# A nanobody against an acyl-ACP thioesterase domain

The surface covered by this nanobody was a largely hydrophobic stretch of β-strands and an adjoining loop, bordered by positively charged side chains. It belonged to an acyl-ACP thioesterase N-terminal hotdog domain-containing protein from Bacteroidota, of which the sequence below may be one domain. All structures and binding changes here were computed predictions, not laboratory measurements.

Target: MINNSFSYTLIVSESDIDTLNHVNNITYLQWVQNAAQKHWAILSNSEIDENYVWVVIRHEIDYFLPAILNDKITVSTYIGDSYGVKSERFVKIKKGDKILAKAKTIWCLLDKNTMKPVKVPSEIMAILQSEKA

Starting nanobody: EVQLVESGGRLVRTGGSLRLSCAASGFTDDVLFLGWFRQAPGKEREVVAAIEVENGRTTHASFVKGRFTISRDNAKNTVYLQMNSLKPEDTAVYYCAALVVDKETDGLGWDYWGQGTQVTVSS

Here is the predicted structure of the unmutated complex.
């Protein structure tokens, strides 16, 4: 398993569908956020979570194709470059081989005790940059 | 422009409870967290709790462990601090504040503050 990547699947349900019978764009953003949250939950631990929190400071998302009821969706994410107080994350939303949406998010690390930006500690940087063969 | 108005501060006895309110208005998409800070006489201002605007995640300072809870009513744009098991050391002016990103510099700062509400906990 590569630590800097993660994926999950879902089936589009009626609660995801708008009046035009397509998945609402806001739902795509929720899927993007879920991927990041699930991935960080795997990578992090209680000591880190007690002292640090990530906040998104920028979202960029491109919509290419719609999703409809009963589509099987794969949401894949990987961590890009991390520097200073920031980390980049990329997400793809796919149906089979078709890309439905792509996202880039910029996350900023905050110290929970001050709620101010903090330089990414070496422990966290190692997690963000790690890969397993 | 973000504007924040606190209310609810008063005198309470040790062991008592109090709920502070912060009416928030003028939000733009650059507000990332709303939070409660406090400042006791002669001490530095310190964060008590914060709530993320987009997804409702909360953080609480370790010194309030289980005693204080931040929450938000999105329909009313109001942030609350529920304070239980109050101690004399909780005596302070409590401030509501907003963490914002400067879209030109990507800098983050607690740039907007309310005027504060006094909480006094008697022995």

Numbering runs sequentially along each chain rather than following an antibody scheme. In the starting model, the binder's L32 and F33, in its first binding loop (CDR1), rested on target V55. Target M115 was surrounded by binder F33, V47, A50 and W110. From CDR3, binder L108 lay against target I57, C108 and P117, while binder D106 formed a salt bridge with target R58. This design was the first running best.

Variant 1. With the swaps E52V, E54R and V101D, one would expect far weaker binding than from the running best. The binder's E52 and E54 (CDR2) and V101 (CDR3) had only grazed target V55, Q33 and I57, respectively. The variant could not be placed reliably on the target, and those slight contacts did not explain so large a loss.

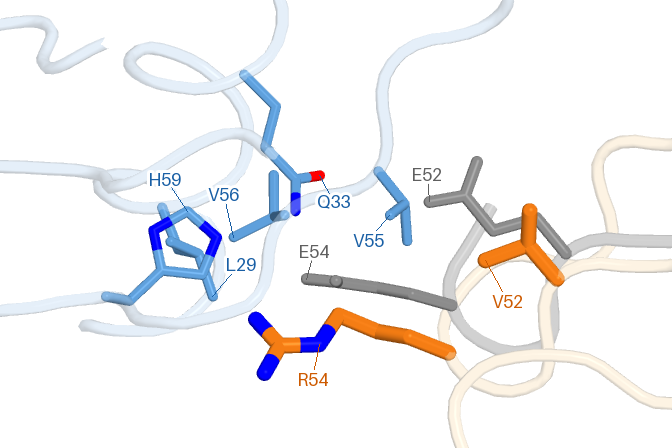
Binder swaps E54R and E52V near target Q33, V55 and V56, with old side chains gray, new ones orange and target residues blue. These views use one predicted model apiece and draw its polar contacts as dashes; a bond that most other predictions lack is treated as absent in the text.

Variant 2. In the model, F33Y, L34A and E52N appeared to leave the binder far worse at binding. Binder F33 had lain against target V55 and M115, its neighbor L34 had made no lasting contact, and E52 had made only a faint one. No dependable arrangement emerged afterward. Burying a tyrosine hydroxyl among nonpolar groups can be costly, but this variant could not separate the swaps.

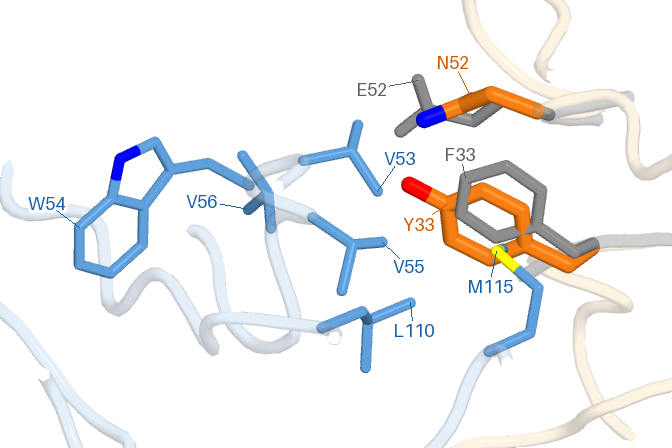
F33Y and E52N overlaid on the earlier pose, near target V55, L110 and M115.

Variant 3. With F33M, R57E and L99D introduced, predicted affinity fell sharply. The swaps removed the binder's aromatic ring on target V55 and M115, a CDR2 arginine hydrogen-bonded to the backbone of target W54, and a CDR3 leucine brushing target L110 and M115. The binder's position became uncertain. A charged aspartate beside that greasy patch was one plausible cause.

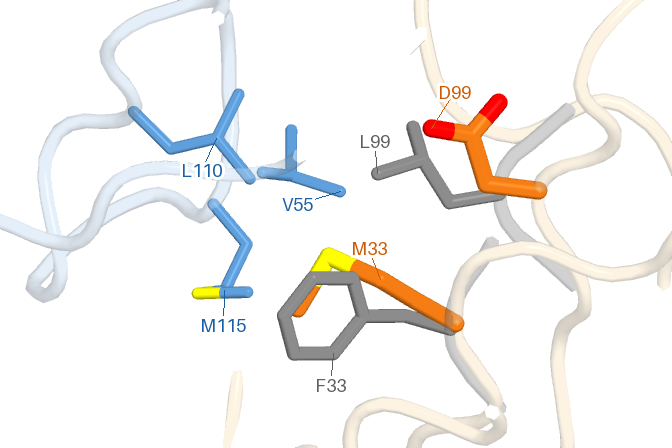
F33M and L99D overlaid on the earlier pose, with target V55, L110 and M115.

Variant 4. Following V101I, D106T and W110A, all in CDR3, the binder was predicted to bind much more weakly. Its W110 had both pressed against target M115 and hydrogen-bonded to that residue's backbone. Alanine's methyl group could hardly replace the indole, nor could threonine keep the salt bridge to target R58. With no trustworthy complex to inspect, each swap's share remained unknown.

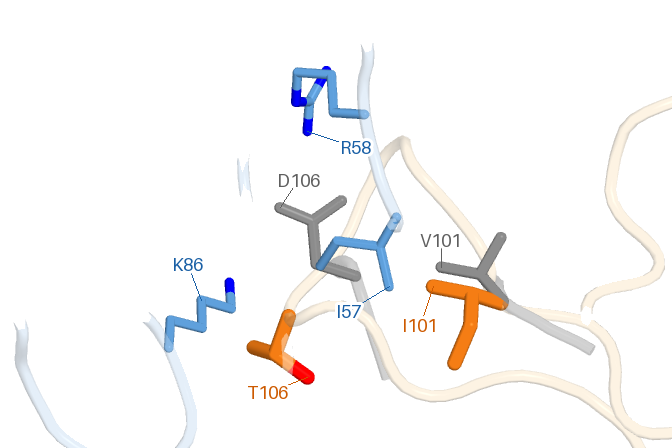
D106T and V101I overlaid on the earlier pose, beside target I57, R58 and K86.

Variant 5. The predicted outcome for L99F, D106W and L108F, against the running best, was a large loss. Each swap put a bigger, aromatic side chain into CDR3, including where binder L108 had fitted against target I57, C108 and P117. Crowding was a reasonable guess, although the model offered no settled placement to confirm it.

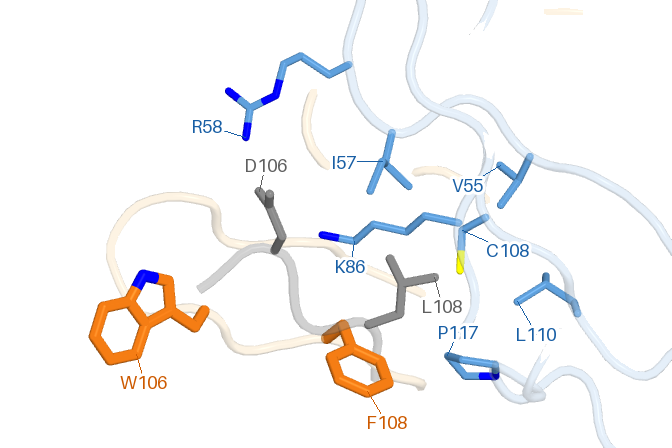
L108F and D106W overlaid on the earlier pose, with target I57, R58, C108 and P117.

Variant 6. The computed consequence of T59Q was roughly preserved binding. In CDR2, binder T59 had touched target V53 and K112. The longer glutamine kept K112 and exchanged V53 for M115, while binder V101 settled against target I57. The position apparently tolerated either polar side chain, but the swap was not carried forward.

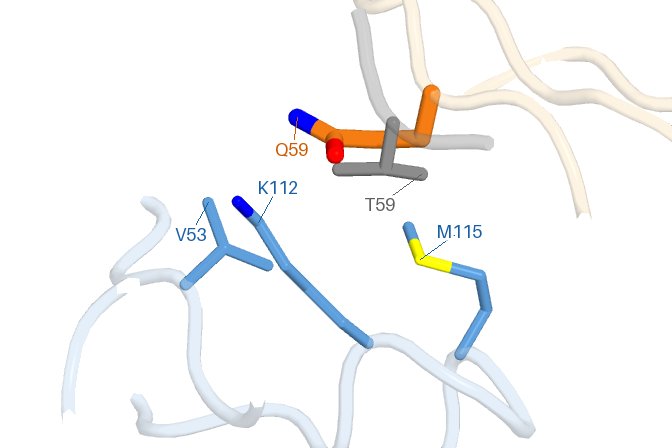
T59Q with target V53, K112 and M115.

Variant 7. One would expect the E52N variant to bind far more weakly than the running best, which was still the starting design. Binder E52 had scarcely reached target V55, yet a shorter, neutral side chain left the model unable to position the nanobody. The contacts did not explain this, though glutamate's charge or length may have supported the binder's loops. This swap alone could have accounted for variant 2.

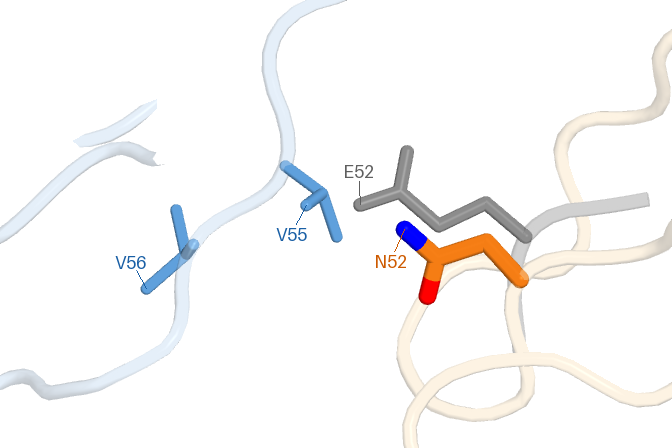
E52N beside target V55 and V56.

Variant 8. In the model, R57I, D106L and L108V appeared to make the binder far better at binding. Binder I57 lost the arginine's hydrogen bond to target W54, and binder L106 lay against target R58 in place of the salt bridge. The smaller binder V108 retained target I57, C108 and P117, while binder L99 and V101 now sat firmly on target L110 and I57, respectively. Closer hydrophobic packing across CDR3 may have outweighed the lost polar bonds, though no single swap could be credited. This became the running best.

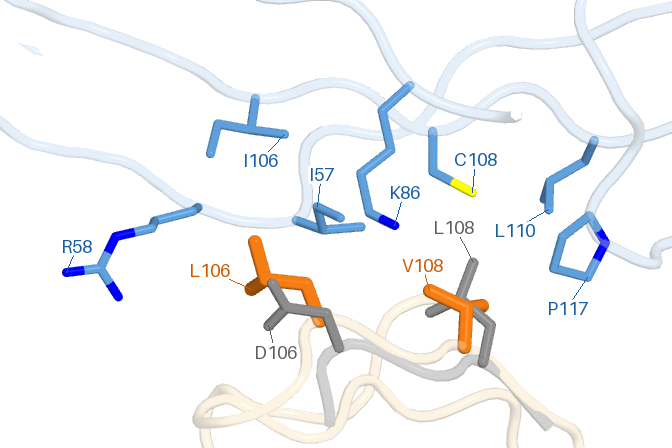
L108V and D106L with target I57, R58, C108 and P117.

Variant 9. With L32W, F33M and V101F introduced, modelled affinity dropped steeply. Binder L32 had covered target V55, binder F33 had spanned target V55, L110 and M115, and binder V101 had met target I57. No reliable complex was found, although all the replacements were hydrophobic, which suggested that size and shape mattered too.

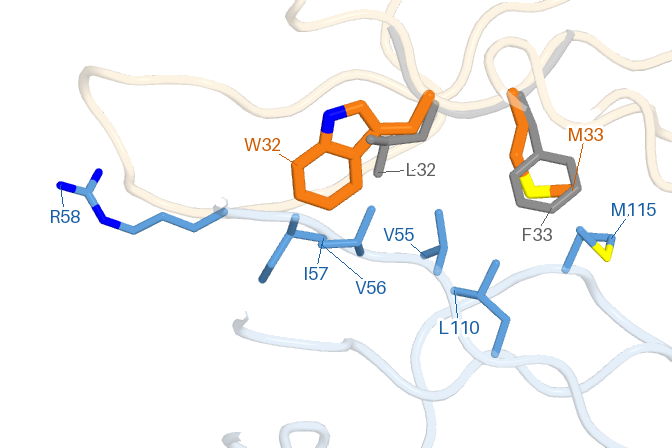
L32W and F33M overlaid on the earlier pose, near target V55, L110 and M115.

Variant 10. Following L32I, V108F and W110V, the binder was expected to bind far more weakly. The swaps changed the branching against target V55, added bulk at target I57, C108 and P117, and removed the indole that had engaged target M115. Any of these could have hurt, and the variant's placement was too uncertain to tell which did.

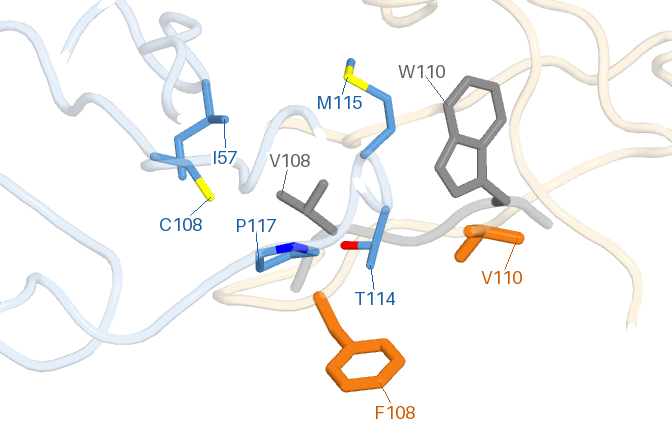
V108F and W110V overlaid on the earlier pose, with target I57, C108, M115 and P117.

Variant 11. The predicted outcome for V108A, relative to the running best, was a large loss. Binder V108 had bridged target I57, C108 and P117, and with alanine the nanobody had no well-defined position. Since both leucine and valine had reached these residues, alanine was probably too small to fill the space.

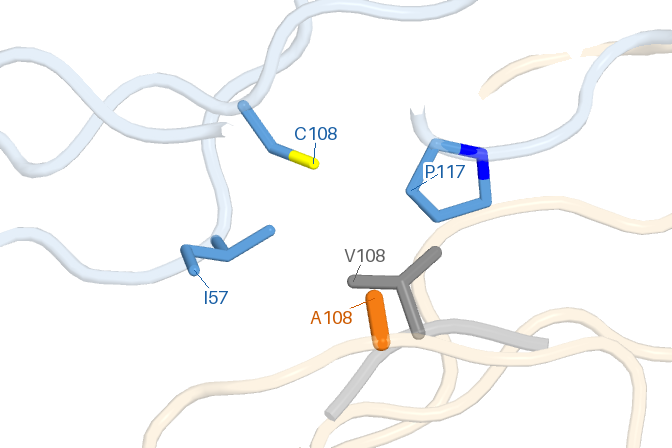
V108A against target I57, C108 and P117.

Variant 12. The computed consequence of G107E was strengthened binding. Neither glycine nor glutamate at this CDR3 position touched the target consistently, so the contacts gave no explanation. Glutamate might have restrained the loop or complemented positive charge on the target from a distance. The swap was kept, giving a new running best.

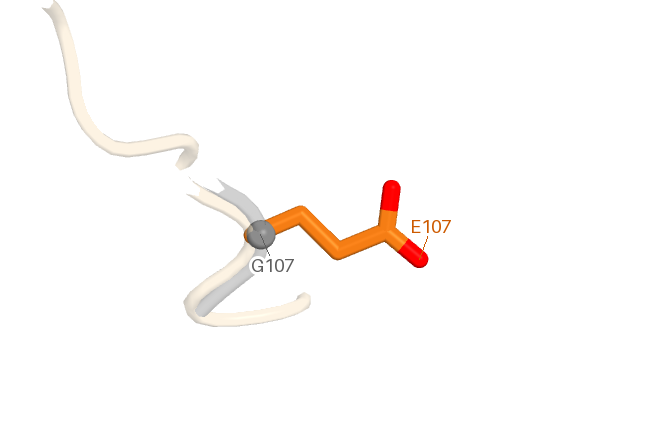
G107E, with no target residue near enough to be drawn.

Variant 13. With A50W, E52W and V108I, one would expect much weaker binding than from the running best. In CDR2, binder W50 kept the contact with target M115, and binder W52 leaned on target V55, which glutamate had only skimmed. Binder I108 traded target I57 for L110. However, binder L32, F33 and T59 lost their respective contacts with target V55, L110 and K112, so the added bulk may have pried its neighbors away.

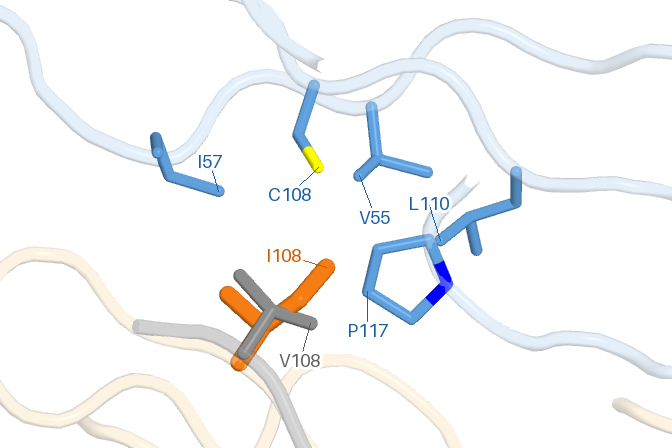
V108I among target I57, C108, L110 and P117.

Variant 14. In the model, V101F, L106W and W110Y appeared to leave the binder far worse at binding. Binder F101 still met target I57. Binder W106 kept target R58 and added target I106 and K86, with a backbone hydrogen bond to the latter. Binder Y110 preserved both interactions with target M115 and also reached K116, while binder T59 lost target K112. These contacts did not readily explain the decline: touching more of the target did not ensure a better prediction.

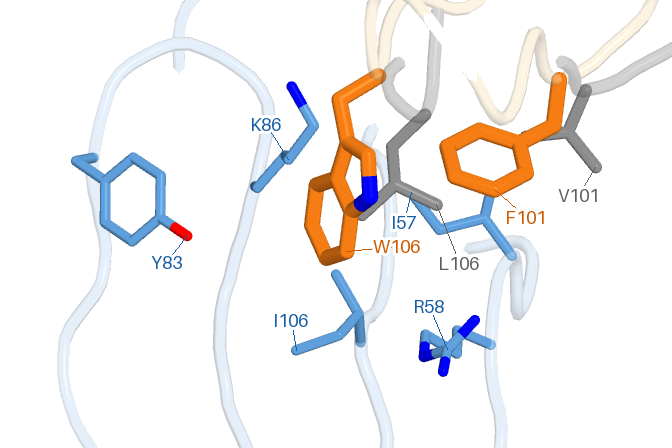
L106W and V101F with target I57, R58, K86 and I106.

Variant 15. With L32Y, N55P and L106V introduced, predicted affinity fell a long way. In the running best, binder L32 and L106 had rested on target V55 and R58, and binder N55, in CDR2, had hydrogen-bonded to target Q33. Proline lacked that amide and could have bent the loop, but without a dependable complex the cause stayed open.

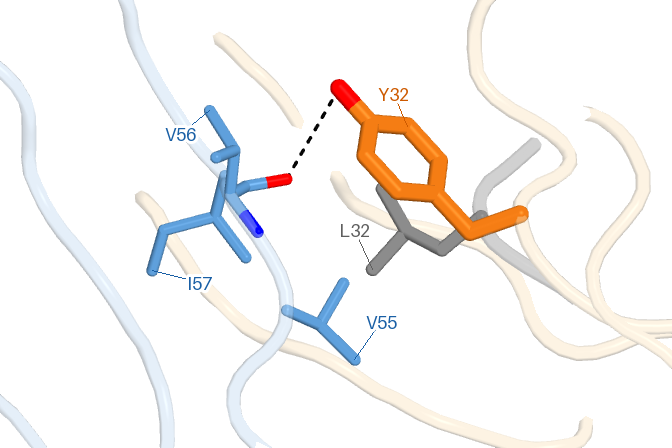
L32Y beside target V55, V56 and I57.

The overall best was variant 12, carrying R57I, D106L, G107E and L108V. It was predicted to bind far better than the start, through a confidently modelled interface.

Final nanobody: EVQLVESGGRLVRTGGSLRLSCAASGFTDDVLFLGWFRQAPGKEREVVAAIEVENGITTHASFVKGRFTISRDNAKNTVYLQMNSLKPEDTAVYYCAALVVDKETLEVGWDYWGQGTQVTVSS

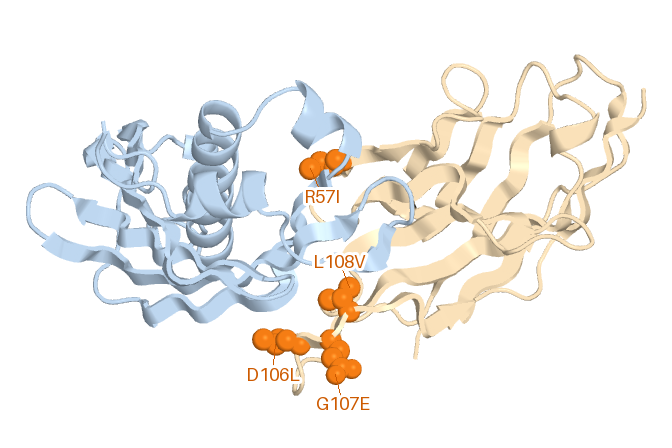
The final complex, with the target pale blue, the binder pale orange and side chains that differ from the start as orange spheres.

Against this target, the predictions favored closely fitted hydrophobic side chains. Binder L32 and F33 covered target V55, while binder F33, V47, A50 and W110 enclosed target M115, with W110 also bonding to its backbone. In CDR3, medium-sized aliphatic residues served well: binder L99 on target L110, V101 on target I57, L106 on target R58, and V108 on target I57, C108 and P117. Polar residues suited other binder positions, with E54 and N55 hydrogen-bonding to target Q33 and position 59 accepting threonine or glutamine. Glutamate was favored at binder positions 52 and 107 despite little or no direct contact.

The clearest things to avoid were alanine at binder position 108 and asparagine at 52, each enough alone for a large predicted loss. Every variant that replaced binder F33 or W110, or introduced a new aromatic side chain, also fared badly, although those swaps always came with others and so were less certain warnings.